# Changing a nanobody against a tail fiber assembly protein

The target is a tail fiber assembly protein: MRFDSMKYYWNSANSQIYAFDREGSEDQFIFDGLELMTNEEVDQYYFKLNNPDPSVPPSSEIEVKWVAQEMEVIKEQLLRLEDEDPSALPGTERQWRDYRIALRAWKPGAEGFPYQNKRPKRPQ

The starting nanobody, numbered sequentially: EVQLVESGGGLVQPGGSLRLSCAASGFTFGIYLMAWFRQAPGKEREFVAESYRGLPFVYGASVVGRFTMSRDDSKNTVYLQMNSLRAEDTAVYYCAAVEAGRYDYDDFYWGQGTLVTVSS

Predicted structure:
């Protein structure tokens, strides 16, 4: 997870990333060999996290399991919307019901299945 | 149901070591970002480390060189090896998980936490 309050350093010696307070309160822990990452490099790192490596094979099994997990989320979310629970996720009941319809169609034969970057998206 | 169960906390002297474990269930482990946070008394929850498969680990500055996170996807478990412990490492340590591609702390699942006390 990227934090706007942090700046990021790359350690090429061990291929790890270190997050420091952006305002410098932790600068005493910076040591030789750390390279400050540019915003573009940090964006690229978190872009890969948010868009998984395409070398990971697409899998119908993974997508079917993901749909099952999302169906439980939708079930709880629709109850929260009915209750007018302030902890409900963004989106209207109609939008969440439409998302459920899209997930029912997310199966072999669907356009984009089983590629994760083509999944139906939750209401915003 | 998503569950995260931390273990391995306890009382340890300064300079000592502990290894925390977080067993995860109820989700497809390989598509989740796994993280460690900690919360000391009277302080806000602090980021410690995170892991997503195939990417470099990310560590908070205060634990650099002392803590090592590891991940065993076959056991749905993450670990935090804590070495050279100091009194300021005293906190409740939380395991957390969020599906990759989600952008919000509100989407995190949290474990119950395990207490680490560093005292002479």
């Amino acid at each position: 997870m990227r934090f706007d309050s942090m700046k990021y350093y790359w350690n090429s010696a061990n291929s790890q990333i270190y997050a420091f307070d952006r305002e410098g309160s932790e600068d005493q822990f910076i040591f030789d060999g750390l390279e400050l990452m540019t915003n573009e490099e940090v964006d690229q790192y978190y872009f890969k996290l948010n868009n998984p490596d395409p070398s990971v094979p697409p899998s119908s099994e993974i997508e079917v399991k993901w749909v099952a997990q999302e169906m439980e989320v939708i079930k709880e979310q629709l109850l929260r919307l009915e209750d007018e629970d302030p902890s409900a996720l963004p989106g209207t009941e109609r939008q969440w019901r439409d998302y459920r319809i899209a997930l029912r169609a997310w199966k072999p034969g669907a356009e984009g299945f089983p590629y994760q970057n083509k999944r139906p998206k939750r209401p915003q | 149901e998503v569950q995260l169960v931390e273990s391995g906390g306890g009382l340890v002297q300064p300079g000592g070591s502990l290894r925390l474990s977080c067993a995860a269930s109820g989700f497809t482990f390989g598509i989740y970002l796994m993280a460690w946070f900690r919360q000391a008394p009277g302080k806000e929850r602090e980021f410690v480390a995170e892991s997503y498969r195939g990417l470099p680990f990310v560590y908070g500055a205060s634990v650099v060189g002392r803590f090592t996170m590891s991940r065993d996807d076959s056991k749905n478990t993450v670990y935090l090896q804590m070495n050279s412990l100091r009194a300021e490492d005293t906190a409740v340590y939380y395991c957390a998980a969020v599906e990759a591609g989600r952008y919000d702390y509100d989407d995190f699942y949290w474990g119950q936490g395990t207490l680490v006390t560093v005292s002479s």

Every structure and every shift in binding here comes from computation, not measurement.

## Y52V and Y105I

Do Y52V and Y105I make a stronger binder, a weaker one, or no difference? A weaker one, by prediction, so the starting design remains the parent. Its Y52 rests on target L49 and its Y105 on target F3. The variant cannot be placed reliably; perhaps the smaller side chains cover these hydrophobic residues less well than rings do.

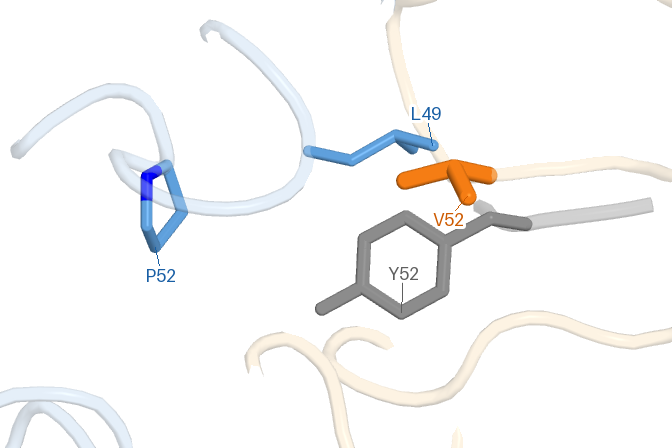
Y52V beside target L49 and P52, with the old side chain gray, the new one orange and target residues blue. The close-ups each come from a single predicted structure, whose polar contacts are dashed; some don't hold up in repeat predictions, and the text doesn't count them.

## Y52F and Y103Q

Is the Y52F, Y103Q variant worse at binding than the parent? No, it is predicted to be better, and becomes the parent. F52, lacking the hydroxyl, keeps target L49 and adds target P52. Where Y103 leaned on target N50, the Q103 amide hydrogen-bonds to it, and the side chain reaches target M1. Either change could outweigh binder L33 losing target L49.

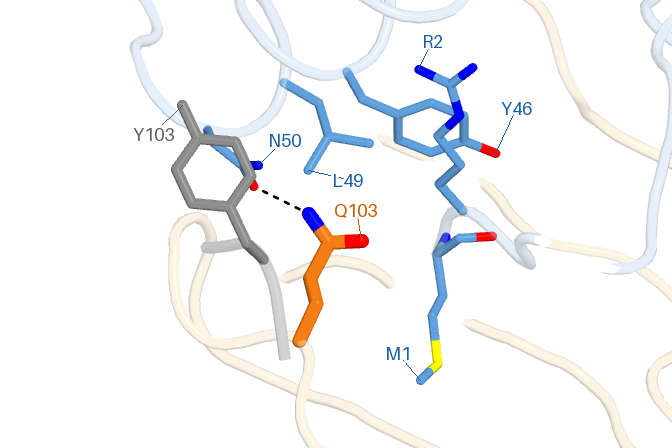
Y103Q among target M1, Y46, L49 and N50.

## G30L and A100S

A colleague thinks G30L with A100S weakens binding; do you agree? The prediction is stronger binding, and both are carried forward. Binder position 30 has no stable contact before or after. A100 sat against target L49, while S100 only grazes target L49, N50 and P52. These contacts do not explain the gain.

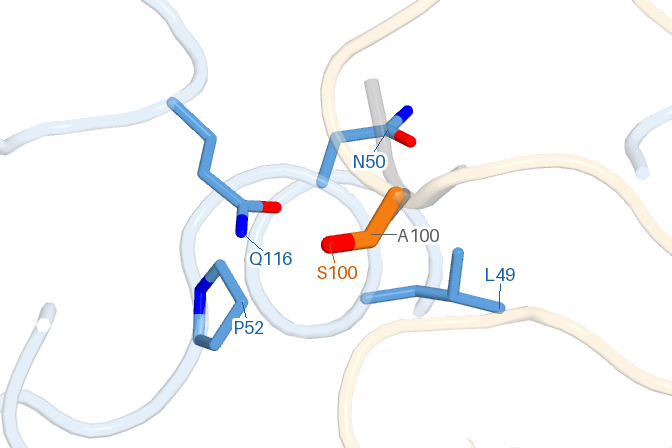
A100S near target L49, N50 and P52, with the old binder laid onto the new pose.

## V58L and Y59Q

Which binds more strongly, the parent or its V58L, Y59Q variant? The parent, by a wide predicted margin. Its V58 nestles against target Y8, I17 and Y45, while its Y59 covers target Q16 and Y18 and pairs backbones with target I17 and A19. The variant finds no convincing pose. A longer side chain at 58 or a missing ring at 59 may upset that pairing.

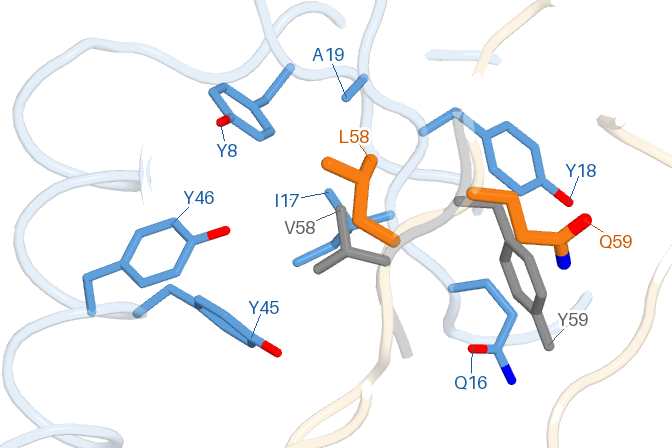
V58L and Y59Q laid onto the earlier pose, near target Y8, Q16, I17, Y18 and Y45.

## L33I, Y59L, R102W and D107Q

Where do L33I, Y59L, R102W and D107Q belong: stronger, weaker or unchanged? Weaker, as modelled, so the parent stays. L59 keeps the tyrosine's contacts, but I33 holds only target L49, where L33 also reached target M1. Binder R102 and D107 lay near target R122; their replacements touch nothing steadily. The pose shifts, and binder F57 and G101 lose backbone hydrogen bonds to target Q16 and N50, possibly explaining the decline.

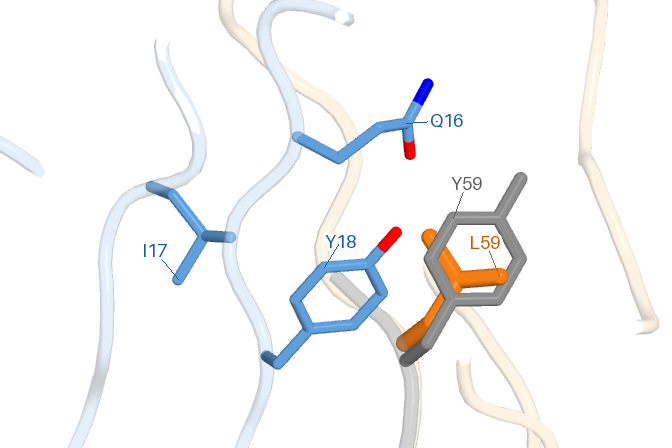
Y59L against target Q16, I17 and Y18.

## R53G and P56I

Does the R53G, P56I variant bind worse than the parent? Yes, far worse in the prediction. Binder R53 lay against target V56, and binder P56 fitted among target W10, I17 and Y45, with a backbone hydrogen bond to that tyrosine. No dependable pose emerges. Removing a rigid proline while adding a flexible glycine may loosen CDR2.

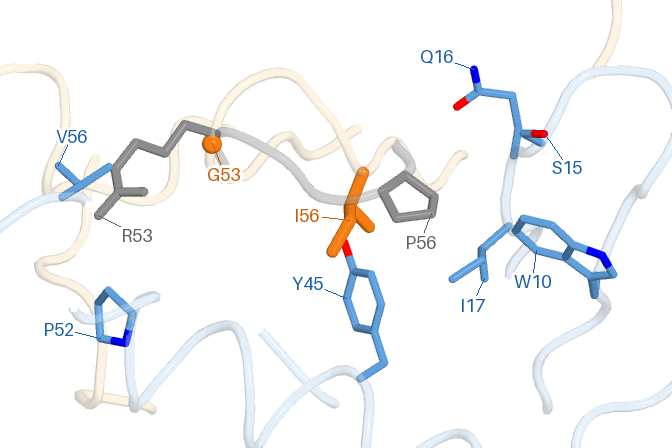
P56I and R53G laid onto the earlier pose, near target W10, I17, Y45 and V56.

## E99P and S100N

Would you side with a colleague who expects poorer binding from E99P and S100N? The computation does: binding is much poorer. N100 turns serine's glancing contacts into packing and a hydrogen bond with target N50, but P99 gives up glutamate's salt bridge to target R119. The pose moves: binder F37 gains target M1, while binder R53 and L55 lose target V56 and K48. The lost charge or a reshaped CDR3 could be responsible.

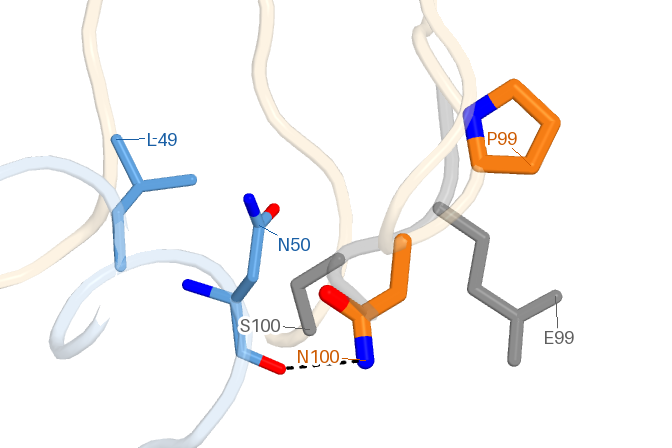
S100N and E99P with target L49 and N50, the old binder laid onto the new pose.

## R53T and Y59F

How does R53T with Y59F rank against the parent? Their predicted binding is about equal, and the parent is kept. T53 trades arginine's contact with target V56 for a brush with target P58, and binder F57 loses its hydrogen bond to target Q16. F59 preserves the tyrosine's packing and backbone pairing, suggesting that the hydroxyl is dispensable.

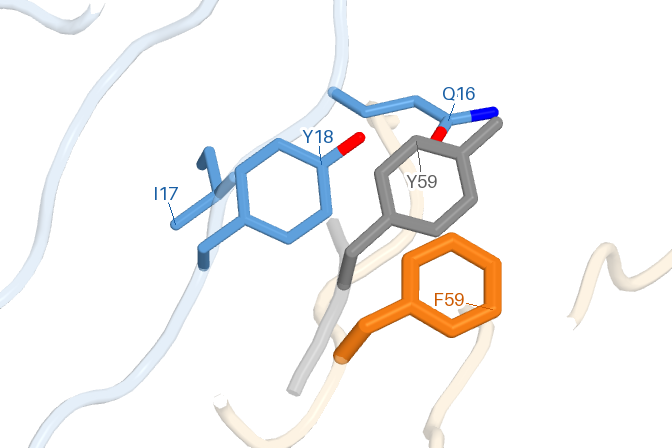
Y59F against target Q16, I17 and Y18.

## E50V, F52S, F57G and Y105R

Stronger, weaker or the same with E50V, F52S, F57G and Y105R? Far weaker, the prediction says, with no reliable pose. Valine cannot reproduce the hydrogen bonds from binder E50 to target Y46 and the target's M1 backbone. The step also strips rings from binder positions 52, 57 and 105, which covered target L49, P52, Q16 and M1. The blame cannot be apportioned.

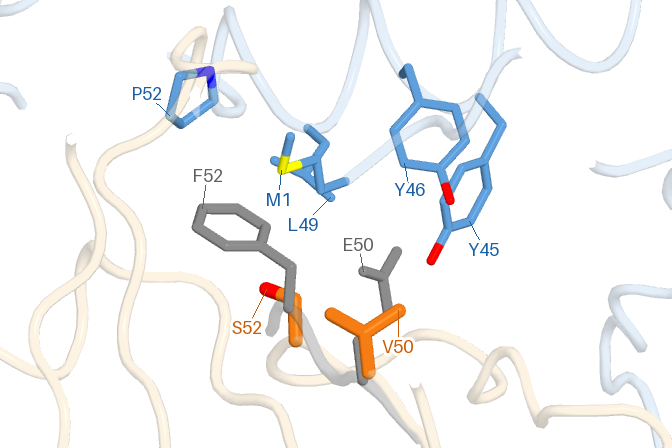
E50V and F52S laid onto the earlier pose, near target M1, Y46, L49 and P52.

## L33F, F52R, P56T and Y59E

Is binding worse with L33F, F52R, P56T and Y59E? Yes, it is computed to be much worse, and the pose is uncertain. Charges replace the rings that met target L49 and Y18, threonine replaces the proline beside target W10, and a bulkier residue replaces the leucine on target M1 and L49. These largely nonpolar contacts probably tolerate charge or crowding poorly.

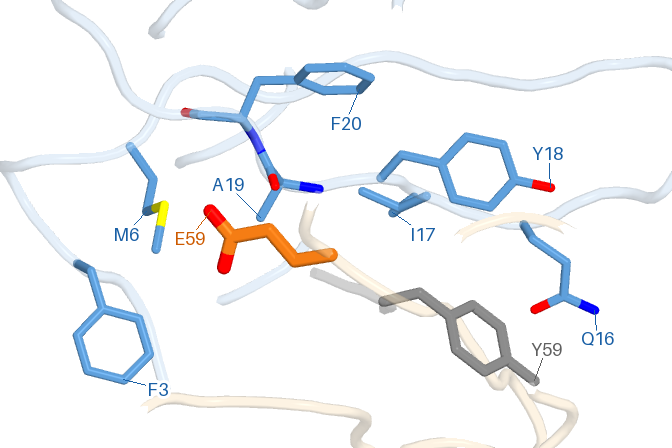
Y59E laid onto the earlier pose, near target Q16, I17, Y18 and A19.

## L30F, I31D, F57T and F108Y

Is a colleague right to suspect that L30F, I31D, F57T and F108Y weaken binding? No, predicted binding strengthens, making this the parent. F30 reaches target P57 and P58, where leucine had no stable partner. Aromatic rings stack well on prolines, so this may drive the gain, though the step does not isolate it.

D31 gives up isoleucine's contact with target Q116. T57 loses target Q16 but keeps the backbone pairing with target I17, and Y108 stays on target M1. Elsewhere, binder L33 and R53 release target M1 and V56.

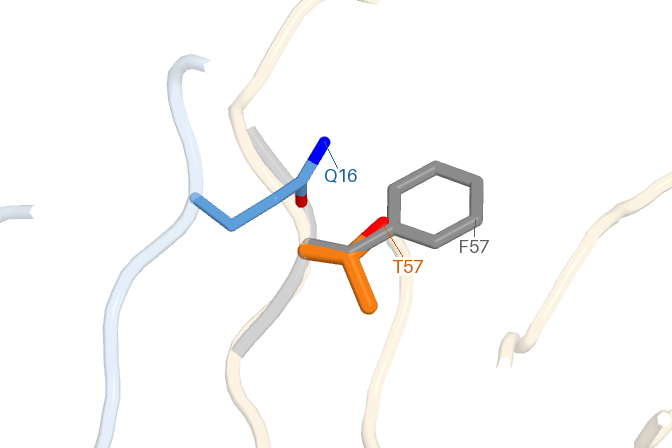
F57T beside target Q16, with the old binder laid onto the new pose.

## V58E and Y108N

Which holds the target more tightly, the V58E, Y108N variant or the parent? The parent is predicted to, by far, and the variant has no trustworthy placement. Glutamate would bury a charge where valine met target Y8, I17 and Y45, and asparagine removes the ring from target M1. Both are plausibly costly.

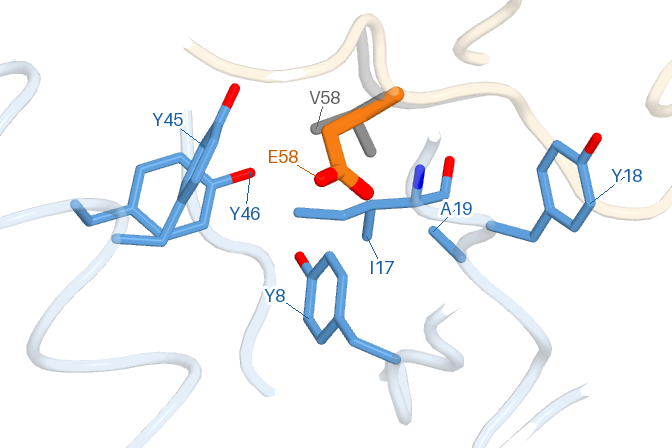
V58E laid onto the earlier pose, among target Y8, I17 and Y45.

## F52S, P56F, V58L and Y59F

Would you file F52S, P56F, V58L and Y59F under stronger, weaker or unchanged? Much weaker, as computed, with the pose in doubt. Y59F was tolerated earlier, so suspicion falls on the others. Serine removes the ring from target L49 and P52, while larger residues at binder 56 and 58 may overfill the space around target I17 and Y45.

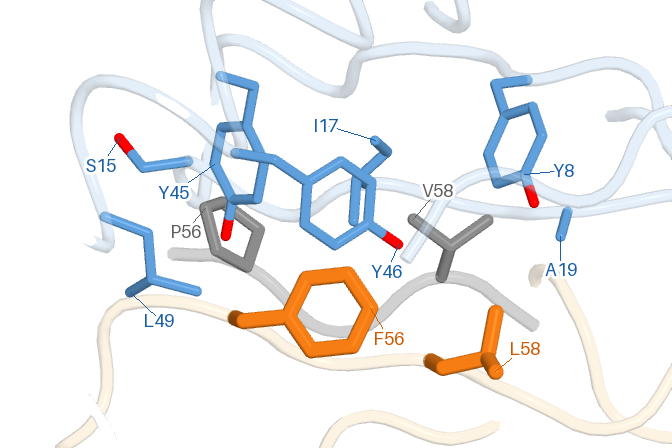
P56F and V58L near target Y8, I17 and Y45.

## D31I and Y105R

Do D31I and Y105R leave binding worse than the parent's? Yes, modelled binding falls sharply. Neither residue at binder 31 makes a lasting contact here, which points toward position 105: tyrosine lay against target M1 and F3, whereas charged arginine only skims them. As the pose shifts, binder F30 and F37 lose target P58 and F3, although binder E46 moves clear of the like-charged target E26.

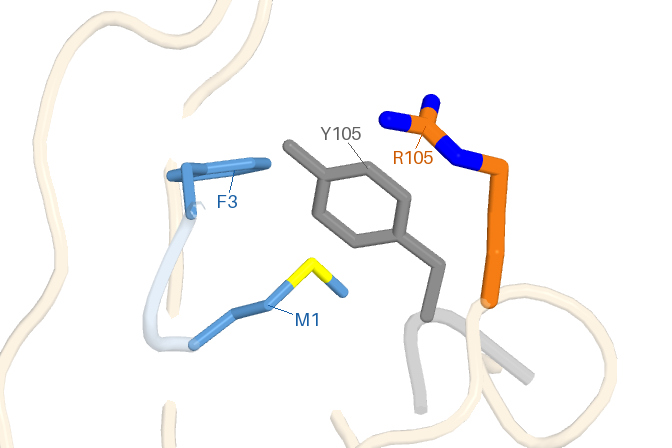
Y105R beside target M1 and F3.

## F30Y and S100G

A colleague expects F30Y with S100G to bind more poorly; what is your view? The prediction agrees, and the drop is large. Y30 keeps target P57 but exchanges target P58 for S59. In the parent, S100 now hydrogen-bonds to the backbone of target L49 and presses on target P52. G100 hardly reaches either, and binder G101 loses its hydrogen bond to target N50. A slacker CDR3, a displaced ring, or both may be the cause.

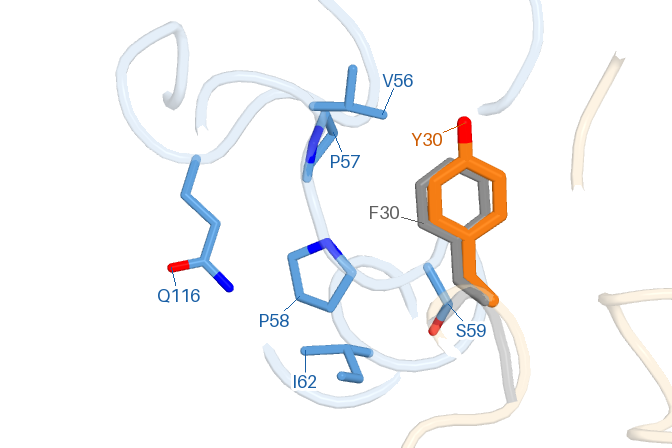
F30Y near target P57, P58 and S59.

## T28S, L55W, T57H and Y59E

Set T28S, L55W, T57H and Y59E against the parent: which binds more strongly? The parent is far ahead in the prediction, and the variant lacks a credible pose. Binder T28 had no regular contact, and T57 bonded to target I17 through its backbone. Likelier causes are tryptophan crowding leucine's place on target Y45, K48 and L49, and glutamate replacing the ring on target Q16 and Y18.

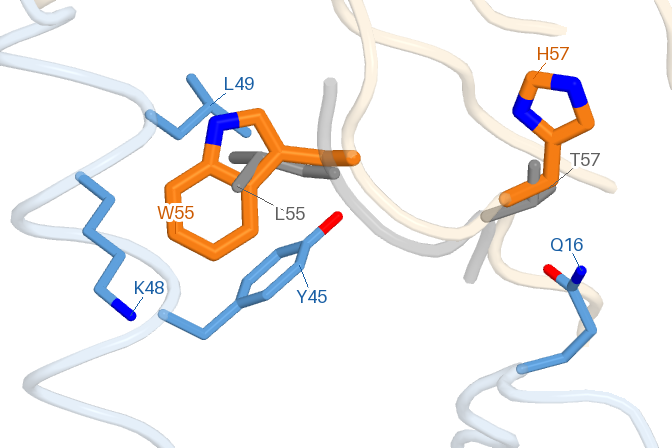
L55W and T57H laid onto the earlier pose, near target Q16, Y45, K48 and L49.

## What the target wants

The best design carries G30F, I31D, Y52F, F57T, A100S, Y103Q and F108Y, and is predicted to bind far better than the start, with a confidently modelled interface.

Its sequence: EVQLVESGGGLVQPGGSLRLSCAASGFTFFDYLMAWFRQAPGKEREFVAESFRGLPTVYGASVVGRFTMSRDDSKNTVYLQMNSLRAEDTAVYYCAAVESGRQDYDDYYWGQGTLVTVSS

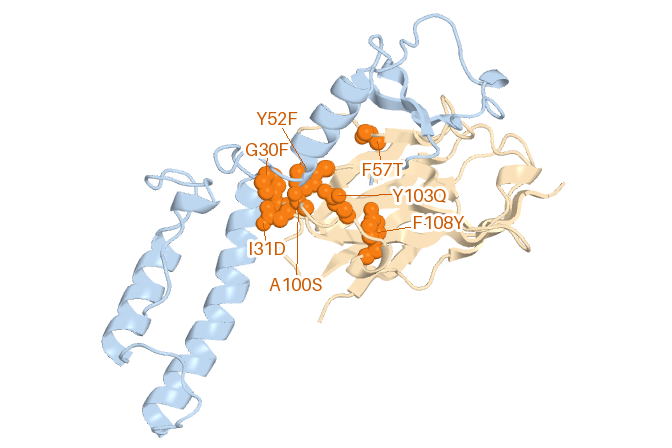
The final complex, target pale blue and binder pale orange, with side chains that differ from the start as orange spheres.

The predictions favor a binder whose positions 57, 59 and 61 pair backbones with the target strand at I17 and A19. Alongside, they favor nonpolar L55, P56 and V58 around target Y45, tyrosine or phenylalanine at binder 59, and binder E50 hydrogen-bonding to target M1 and Y46.

They also favor rings on the target's nonpolar patches: binder F37, F47, Y105 and Y108 around target M1 and F3, binder F52 on target L49 and P52, and binder F30 on target P57 and P58. In CDR3, they favor keeping E99 and a small hydrogen-bonding serine at 100.

Because the changes came in groups, each preference is an inference. With that caution, the predictions argue against extra bulk at binder 55, 56 or 58, charge at 52, 58, 59 or 105, and losing the ring at 52.